The target is DsrH, a sulfur relay protein from Rheinheimera, or possibly one domain of it. Its site is a patch of strand, bordered by a helix on one side and by loops on the other. The binder is a 126-residue nanobody, numbered sequentially along the chain and not by an antibody scheme. All structures and binding changes come from a model of each variant's interface, and none is measured.

Target sequence: MILYQCTGQSTAASPRLLSLITPHDALLFRQDGVYQLLTDQQWPTSKLFALQQDINDRQLPCPPKVQLLSDAEWVELCQKAQQVLLC

Starting nanobody: QVQLQESGGGLVMTGGSLRLSCAVSGRTLSAGFVAWFRQAPGKEREFVSGMDVSTGRTYSADSVKDRFTISRDKTKNTVYLQMNSLKPEDTAVYYCAADRFLFGEYYDEPEEYSYWGQGTQVTVSS

Structure prediction before any mutation:
Amino acid sequence: MILYQCTGQSTAASPRLLSLITPHDALLFRQDGVYQLLTDQQWPTSKLFALQQDINDRQLPCPPKVQLLSDAEWVELCQKAQQVLLC
Amino acid sequence: QVQLQESGGGLVMTGGSLRLSCAVSGRTLSAGFVAWFRQAPGKEREFVSGMDVSTGRTYSADSVKDRFTISRDKTKNTVYLQMNSLKPEDTAVYYCAADRFLFGEYYDEPEEYSYWGQGTQVTVSS
Repeated sequence: MILYQCTGQSTAASPRLLSLITPHDALLFRQDGVYQLLTDQQWPTSKLFALQQDINDRQLPCPPKVQLLSDAEWVELCQKAQQVLLC
Repeated sequence: QVQLQESGGGLVMTGGSLRLSCAVSGRTLSAGFVAWFRQAPGKEREFVSGMDVSTGRTYSADSVKDRFTISRDKTKNTVYLQMNSLKPEDTAVYYCAADRFLFGEYYDEPEEYSYWGQGTQVTVSS
């Protein structure tokens, strides 16, 4: 599993990057990256995560089919990943 | 960390019943999946039954869904597999597995699970 961390509102989630992401990989939205969850973007995986603190700080609704993580759970997810990349 | 220990395996006659237990220690699972897998000699590890920890929704392989029931006792942090109407083809080592980050999909794929028990043997004789 590769973990892609998305931190900006408009990231390099280009068609080229999206074509490299497999259904077994995960996307984690943190910081301003959580705003991408408000768009109608189709993601190549259903393994979608966001930091609870970043959602709360921005007073955003919880997107459906997105799992909110604590900081400790974020560390655990990074430890599970074979590689952590930027999105 | 999560540690898993299976128990309750043994020898049983065709048509009999067993209940397997999986003691979950270390950290209490609040989300993700817990599941039973089995492996017969010379075969791949296969999904038996699983549970979404947060919703309690259960999933079972078609071959066992009318005979096997997964359940959980949150107070004992223990997962059970009730096996009824056992057949010789159910003979296998049964493994408990867990993962915090599974939801919705891929619950039947062994490679998606981070934590595994050591297994308990179930032998069904004719």

The target's strands present Phe49, Gln67 and Leu69, its helix Glu73, Glu76, Leu77 and Lys80, and its loops Pro23, His24, Ser46 and Lys47. The nanobody binds mainly through CDR3, where Phe101 rests on Phe49, Leu69, Glu76 and Leu77, and Asp99 pairs with Lys80. Every change is made to the nanobody and judged against the working design, the best one so far.

## Variant 1: F103T

Phe103 in CDR3 lies against the target's Phe49 and Gln67. After F103T, the binder is predicted to gain affinity over the starting design. Thr103 hydrogen-bonds to Ser46 and sits against Ser46 and Lys47. Elsewhere, the binder's Tyr115 gains a hydrogen bond to Glu76, while its Glu105 loses one to Ser46. A small hydroxyl side chain probably suits this polar loop. F103T enters the working design.

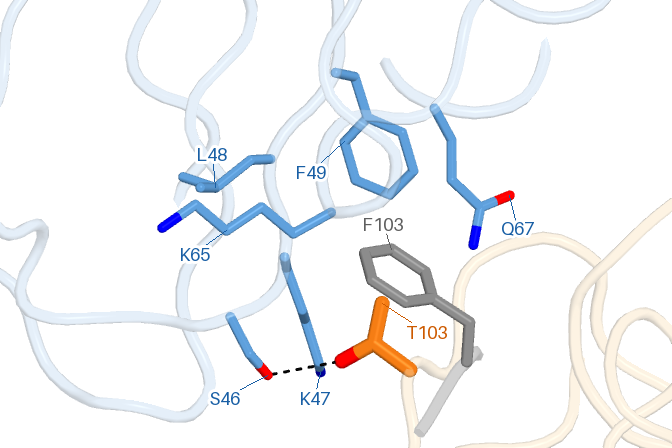
F103T near the target's Ser46, Lys47, Phe49 and Gln67, with the old side chain gray, the new one orange and target residues blue. These views use one predicted model apiece and draw its polar contacts as dashes; the text goes by what most predictions agree on, which may be fewer bonds.

## Variant 2: Y106G

Tyr106 in CDR3 rests on the target's Pro23 and His24. The model says Y106G leaves the interface about as strong as before. Gly106 only grazes His24, and the binder's Glu112 loses its hydrogen bond to that residue, but Glu105 settles against Pro23. The ring seems dispensable, perhaps because this neighbor fills in. The change is not kept.

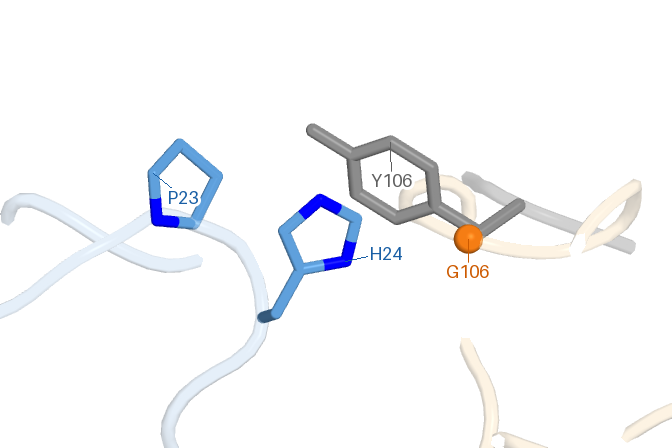
Y106G beside the target's Pro23 and His24.

## Variant 3: E112P

Glu112 in CDR3 hydrogen-bonds to the target's His24, forms a salt bridge with Lys47 and makes a backbone hydrogen bond to Lys80. Here is what E112P does: it lowers predicted affinity. Pro112 retains only the backbone bond. The binder's Ser114 gains a hydrogen bond to Lys80, while Thr103 loses its packing on Ser46. Removing the carboxylate from His24 and Lys47 is the likely cost, and Glu112 stays.

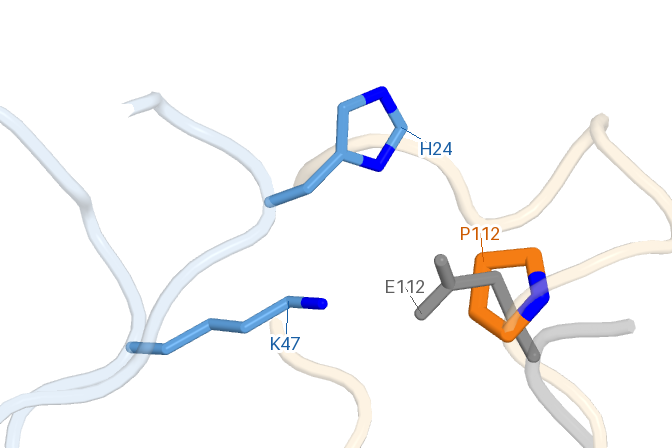
E112P with the target's His24 and Lys47.

## Variant 4: E112L

E112L replaces the same glutamate, partner to His24, Lys47 and Lys80, with a hydrophobic side chain. After this change, the binder is expected to show a large loss in affinity. The model cannot place it reliably on the target, so there are no new contacts to read. Leucine presumably offers little to these polar groups, and it is dropped.

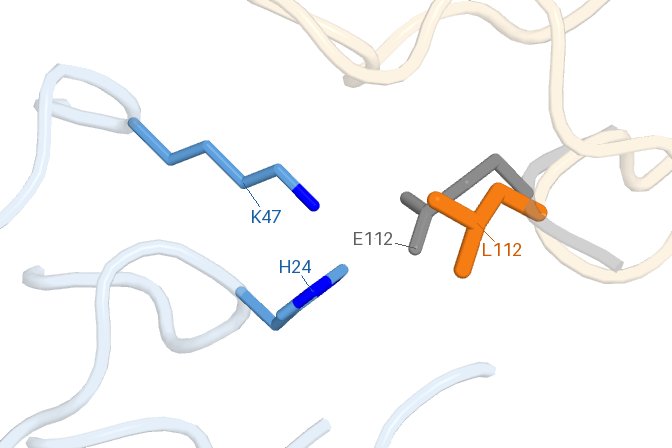
E112L laid onto the earlier design's pose, near the target's His24 and Lys47.

## Variant 5: R100T

Arg100 in CDR3 hydrogen-bonds to the target's Gln67 and forms a salt bridge with Glu73. The model says R100T weakens the interface. Thr100 makes a backbone hydrogen bond to Gln67 and a hydrogen bond to Glu76, but no longer engages Glu73. The binder's Phe101 also comes off Leu69, and Thr103 loses its packing on Ser46. Threonine may be too short to reach Glu73 and keep the loop seated. Arg100 stays.

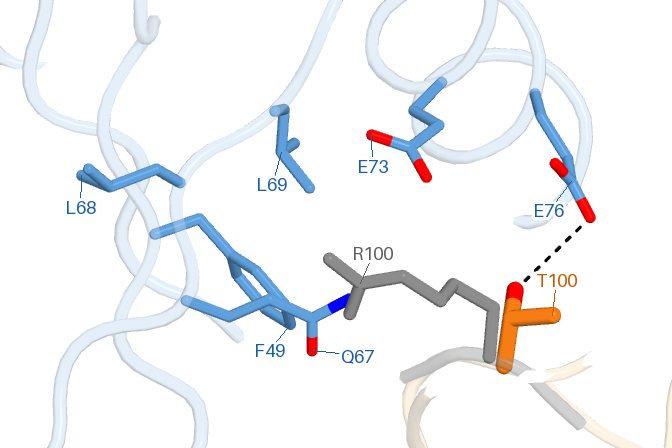
R100T among the target's Gln67, Leu69, Glu73 and Glu76.

## Variant 6: Y106E

Y106E puts an acid in place of the tyrosine that lies on Pro23 and His24. Its predicted effect on this binder is to lower affinity. Glu106 packs against His24, hydrogen-bonds to it and pairs with Lys47. However, the binder loses the hydrogen bonds from Glu112 to His24 and from Arg100 to Gln67, along with Thr103's packing on Ser46. The new glutamate may compete with Glu112 for the same partners. It is set aside.

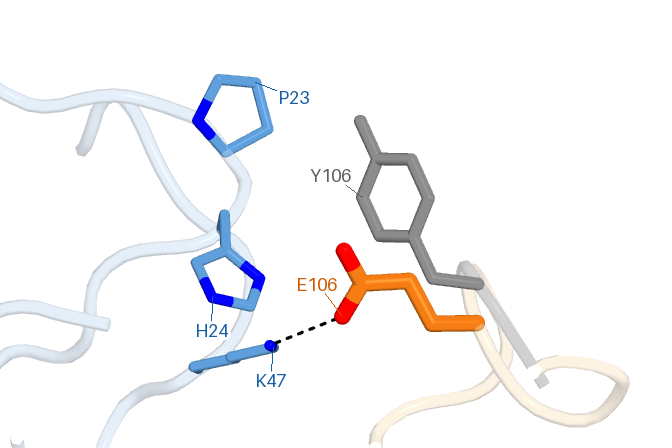
Y106E with the target's Pro23, His24 and Lys47.

## Variant 7: E112T

E112T substitutes a short, neutral, polar residue for the glutamate that touches His24, Lys47 and Lys80. After E112T, predicted affinity falls far below that of the working design. No dependable pose emerges. With proline and leucine also losing ground, the position appears to need glutamate's charge, its reach or both, although the contacts do not explain why proline costs least. Glu112 remains.

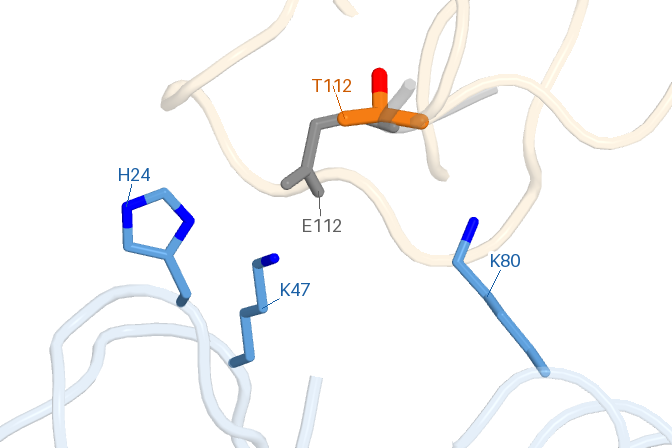
E112T near the target's His24, Lys47 and Lys80.

## Variant 8: R27K

Arg27 in CDR1 forms a salt bridge with Glu76 on the target's helix. The model says R27K greatly weakens the interface. The binder's placement becomes uncertain even though the positive charge is preserved. Arginine's longer reach and broad guanidinium group may be needed to hold Glu76, but there is no pose to check this against. Arg27 stays.

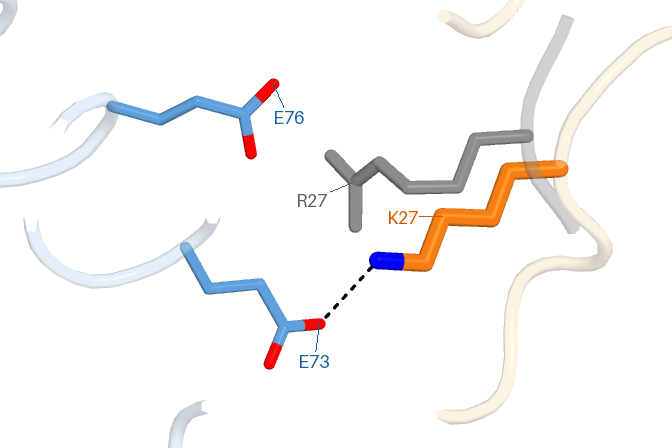
R27K beside the target's Glu73 and Glu76.

## Variant 9: E109P

Glu109 in CDR3 only brushes the target's His24. Here is what E109P does: it raises predicted affinity by a large margin.

Pro109 touches His24 just as lightly, and the differences lie elsewhere. The binder's Phe101 now also packs on Lys80, and Glu105 rests on Ser46 and hydrogen-bonds to it. Tyr106 leaves His24, and Glu112 gives up both His24 and Lys47. Proline restricts the backbone, so it may favor a loop shape that fits better overall. Removing one acid from an acid-rich loop could also help. E109P joins F103T in the working design.

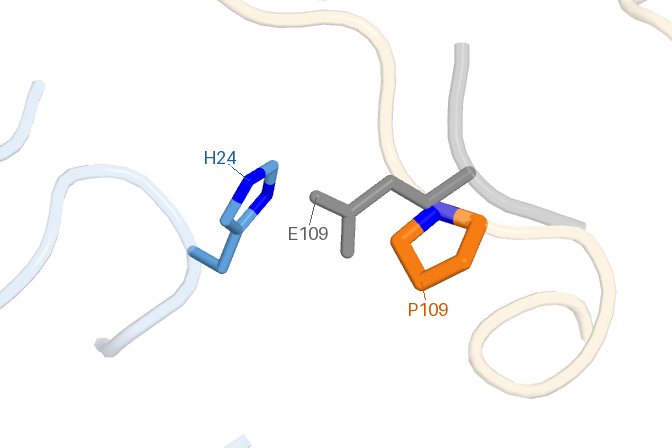
E109P near the target's His24, with the old binder laid onto the new pose.

## Variant 10: Y106F

Tyr106 now rests only on the target's Pro23, and Y106F removes its hydroxyl. After this change, the binder is predicted to roughly match the working design in affinity. Phe106 keeps the Pro23 contact, while the binder's Glu105 loses its hydrogen bond to Ser46. The hydroxyl apparently contributes little, and the change is not adopted.

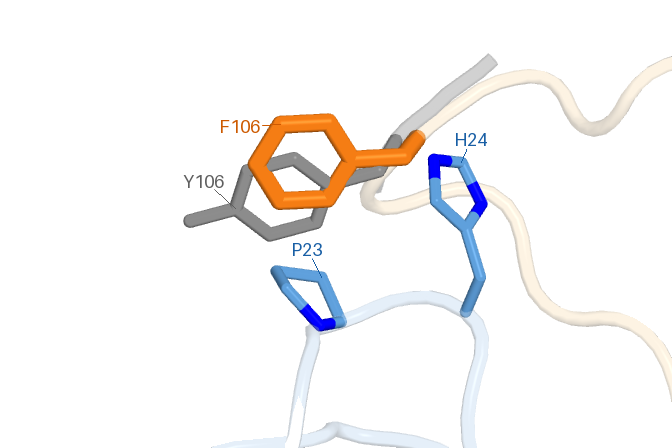
Y106F with the target's Pro23 and His24.

## Variant 11: Y106D

Y106D exchanges the ring lying on Pro23 for a short acidic side chain. The model says this strengthens the interface.

Asp106 packs on Pro23 and Ser46, hydrogen-bonds to Thr45 and to Ser46, including its backbone, and forms a salt bridge with Lys47. The binder's Leu102 comes to rest on Lys47 and Pro109 on His24, while Glu105 loses its hydrogen bond to Ser46. A short carboxylate seems well matched to the donors of this target loop. Glutamate's earlier loss could reflect its extra length, or the fact that Glu112 still held Lys47 at the time. Y106D is carried forward.

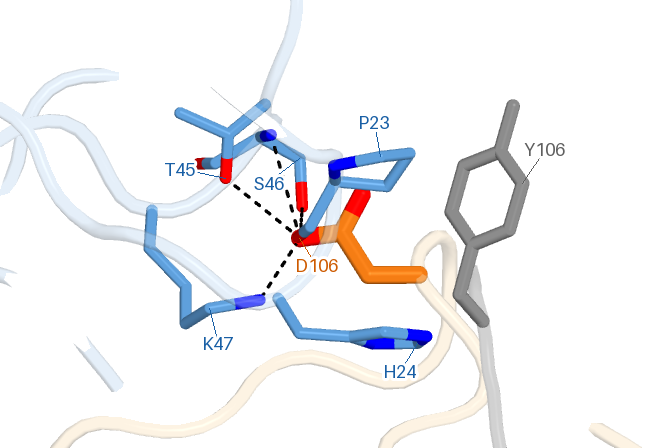
Y106D among the target's Pro23, His24, Thr45, Ser46 and Lys47.

## Variant 12: D108N

In the working design, Asp108 in CDR3 hydrogen-bonds to the target's His24 and pairs with Lys47. Here is what D108N does: it lowers expected affinity. Asn108 makes only glancing contact with Lys47. The binder's Leu102 leaves Lys47, and Asp106 loses its hydrogen bonds to Thr45 and the Ser46 backbone. Since asparagine is about the same size as aspartate, the missing charge is the likely cause. Asp108 stays.

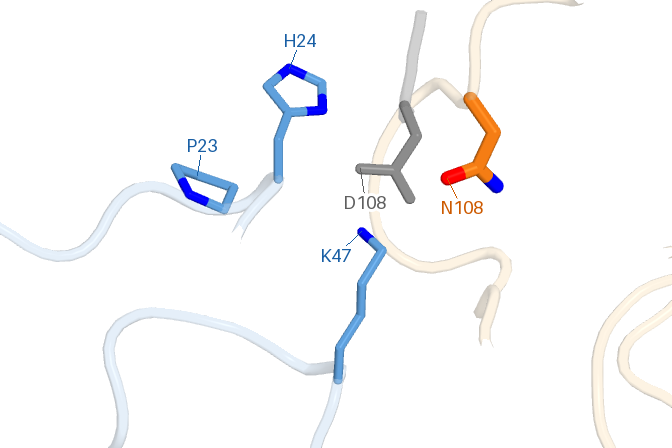
D108N near the target's Pro23, His24 and Lys47.

## Variant 13: D108E

D108E lengthens the acid that binds His24 and Lys47 by one carbon. After D108E, the binder is predicted to lose affinity. Glu108 keeps both interactions, and Thr103 gains packing on Ser46. However, Arg100 loses its hydrogen bond to Gln67, Asp106 loses its bond to Thr45, and Leu102 leaves Lys47. The extra length probably shifts the surrounding loop, so charge alone seems insufficient. The change is dropped.

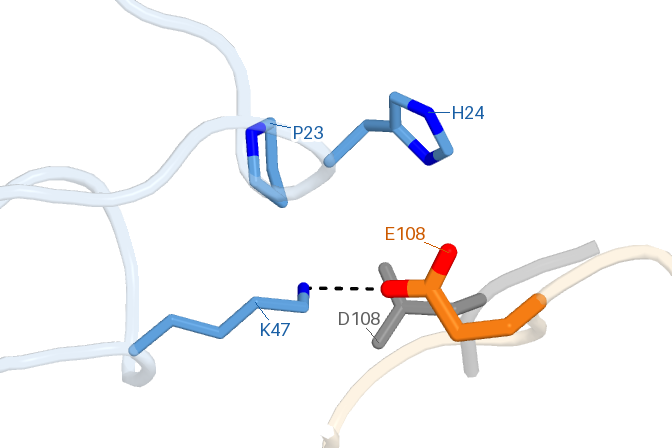
D108E near the target's Pro23, His24 and Lys47.

## Variant 14: L102F

Leu102 in CDR3 lies against the target's Lys47. The model says L102F weakens the interface severely. It finds no reliable binding position for the variant. A rigid, larger ring may crowd the area where Asp106 and Asp108 meet Lys47, though no contacts are available to confirm it. Leu102 stays.

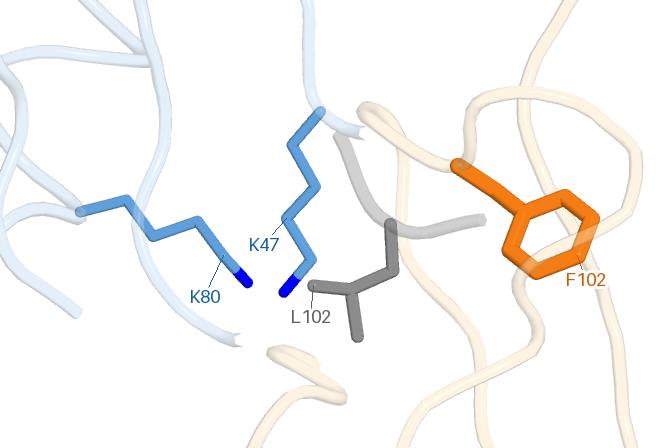
L102F with the target's Lys47 and Lys80.

## Variant 15: D108W

D108W places a bulky aromatic where aspartate engages His24 and Lys47. Its predicted effect is to lower affinity sharply. Trp108 packs on Lys47 but makes neither the salt bridge nor the hydrogen bond. The binder's Phe101 leaves Lys80, and Leu102 leaves Lys47. Thr103 trades its hydrogen bond to Ser46 for a backbone one and touches Gln67, while Glu105 regains a bond to Ser46. Lost charge and added bulk probably compound each other. Asp108 is retained.

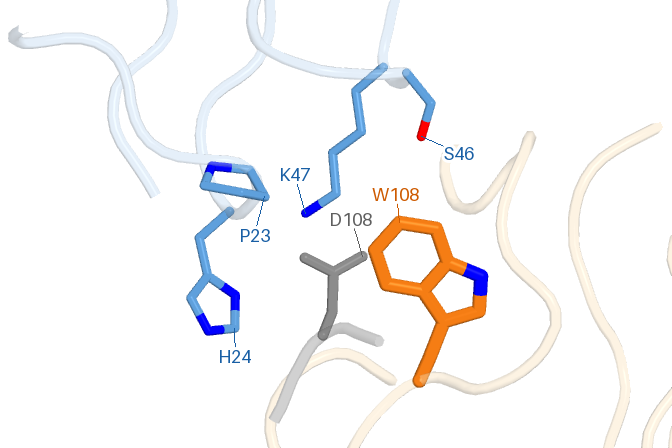
D108W among the target's Pro23, His24, Ser46 and Lys47.

## Variant 16: R100Y

R100Y replaces the arginine that bonds to Gln67 and pairs with Glu73. After this change, predicted affinity is about level with the working design. Tyr100 packs on Glu73, hydrogen-bonds to it and makes a backbone hydrogen bond to Gln67. Set beside the threonine result, this suggests that reaching Glu73 matters more than carrying a positive charge. Arg100 remains.

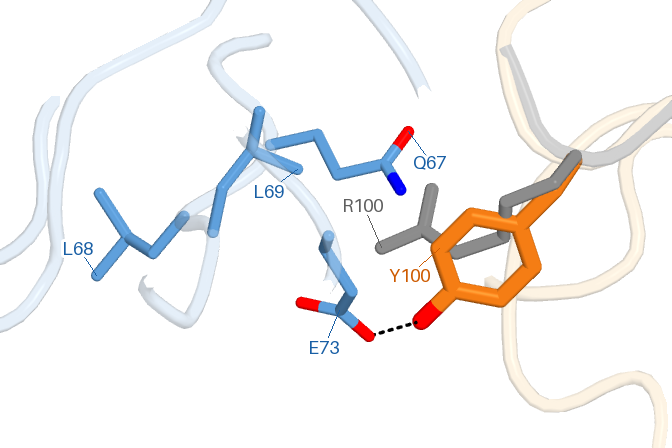
R100Y with the target's Gln67, Leu68, Leu69 and Glu73.

## Variant 17: Y107W

Tyr107 in CDR3 makes only slight contact with the target's His24. The model says Y107W leaves the interface essentially intact. Trp107 is just as peripheral, so the larger ring probably finds no extra surface to cover. The change is not kept.

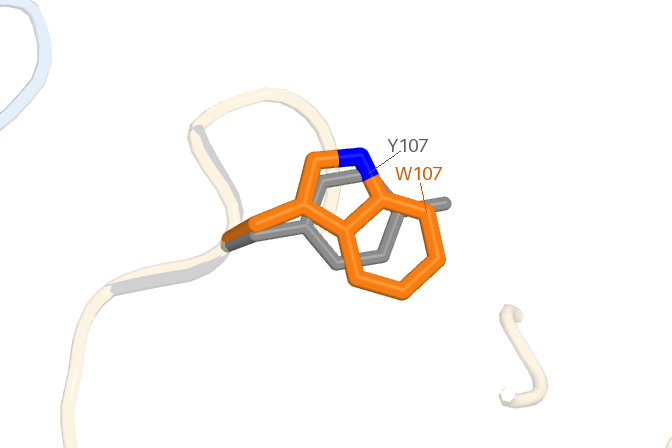
Y107W, with no target residue close enough to be drawn.

## Variant 18: Y107R

Y107R puts a positive charge at the same position, which skims His24. Here is what it does: it keeps predicted affinity about the same. Arg107 also scarcely reaches His24. Tolerance of both tryptophan and arginine suggests that this side chain lies largely outside the interface. Tyr107 stays.

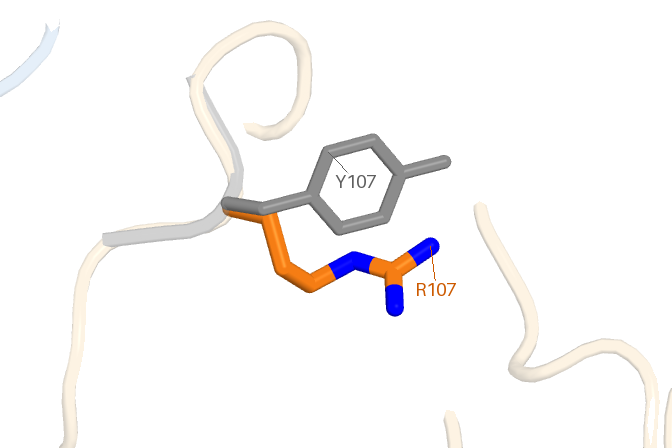
Y107R, with no target residue close enough to be drawn.

## Variant 19: S114A

Ser114 in CDR3 lightly touches the target's Lys80. After S114A, the binder is predicted to show a large loss in affinity. Ala114 has no consistent target contact. Farther along the interface, Leu102 leaves Lys47, and Asp106 loses its packing on Pro23 and its hydrogen bond to Thr45. Serine's own contact does not explain so large an effect, and its hydroxyl may instead support the shape of CDR3. Ser114 stays.

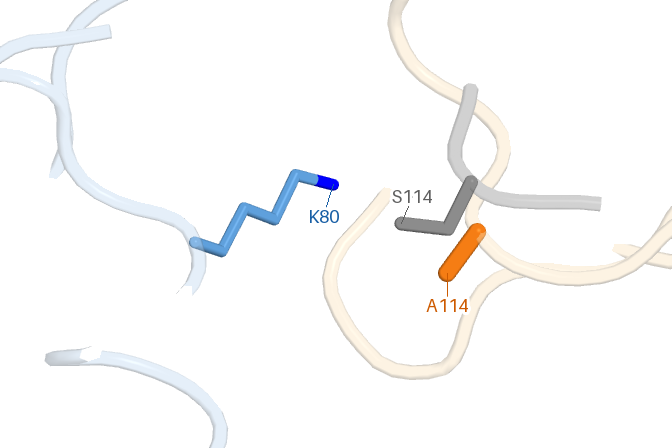
S114A beside the target's Lys80.

## The final design

The best design carries F103T, E109P and Y106D. It is predicted to bind far better than the start, with a confidently modelled interface.

Final nanobody: QVQLQESGGGLVMTGGSLRLSCAVSGRTLSAGFVAWFRQAPGKEREFVSGMDVSTGRTYSADSVKDRFTISRDKTKNTVYLQMNSLKPEDTAVYYCAADRFLTGEDYDPPEEYSYWGQGTQVTVSS

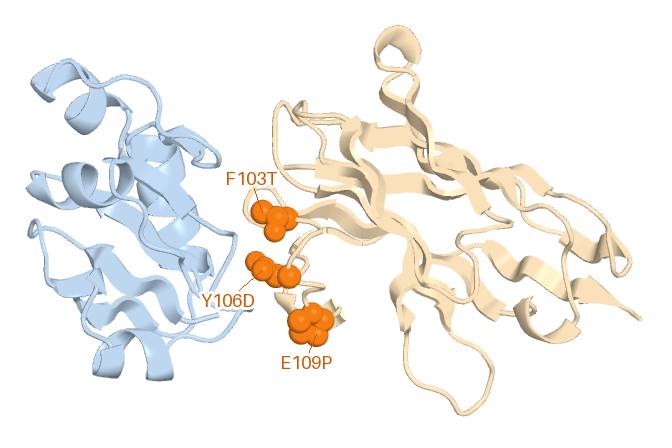
The final complex, with the target pale blue, the binder pale orange and the side chains that differ from the start as orange spheres.

## What this target wants

The predictions favor a hydrophobic center surrounded by closely fitted polar contacts. The binder's Phe101, never varied, covers the target's Phe49, Leu69, Glu76, Leu77 and Lys80. Along the helix, Arg27 pairs with Glu76, Asp99 pairs with Lys80, and position 100 does best with a long hydrogen-bond donor that reaches Glu73, either arginine or tyrosine. Glu112 ends up against Lys80 and Met1, though its replacements were tested only while it also bound His24 and Lys47.

At the target's loops, the predictions favor short polar side chains: Thr103 for Ser46, Asp106 for Thr45, Ser46 and Lys47, and Asp108 for His24 and Lys47. Leu102 lies alongside Lys47. Pro109 and Ser114 appear to matter through loop shape, while position 107 tolerates quite different side chains.

The predictions argue against aromatic bulk at 102 or 108, threonine at 100 and neutral replacements for Asp108 or Glu112. They also disfavor several swaps that look conservative: lysine for Arg27, glutamate for Asp108 and alanine for Ser114.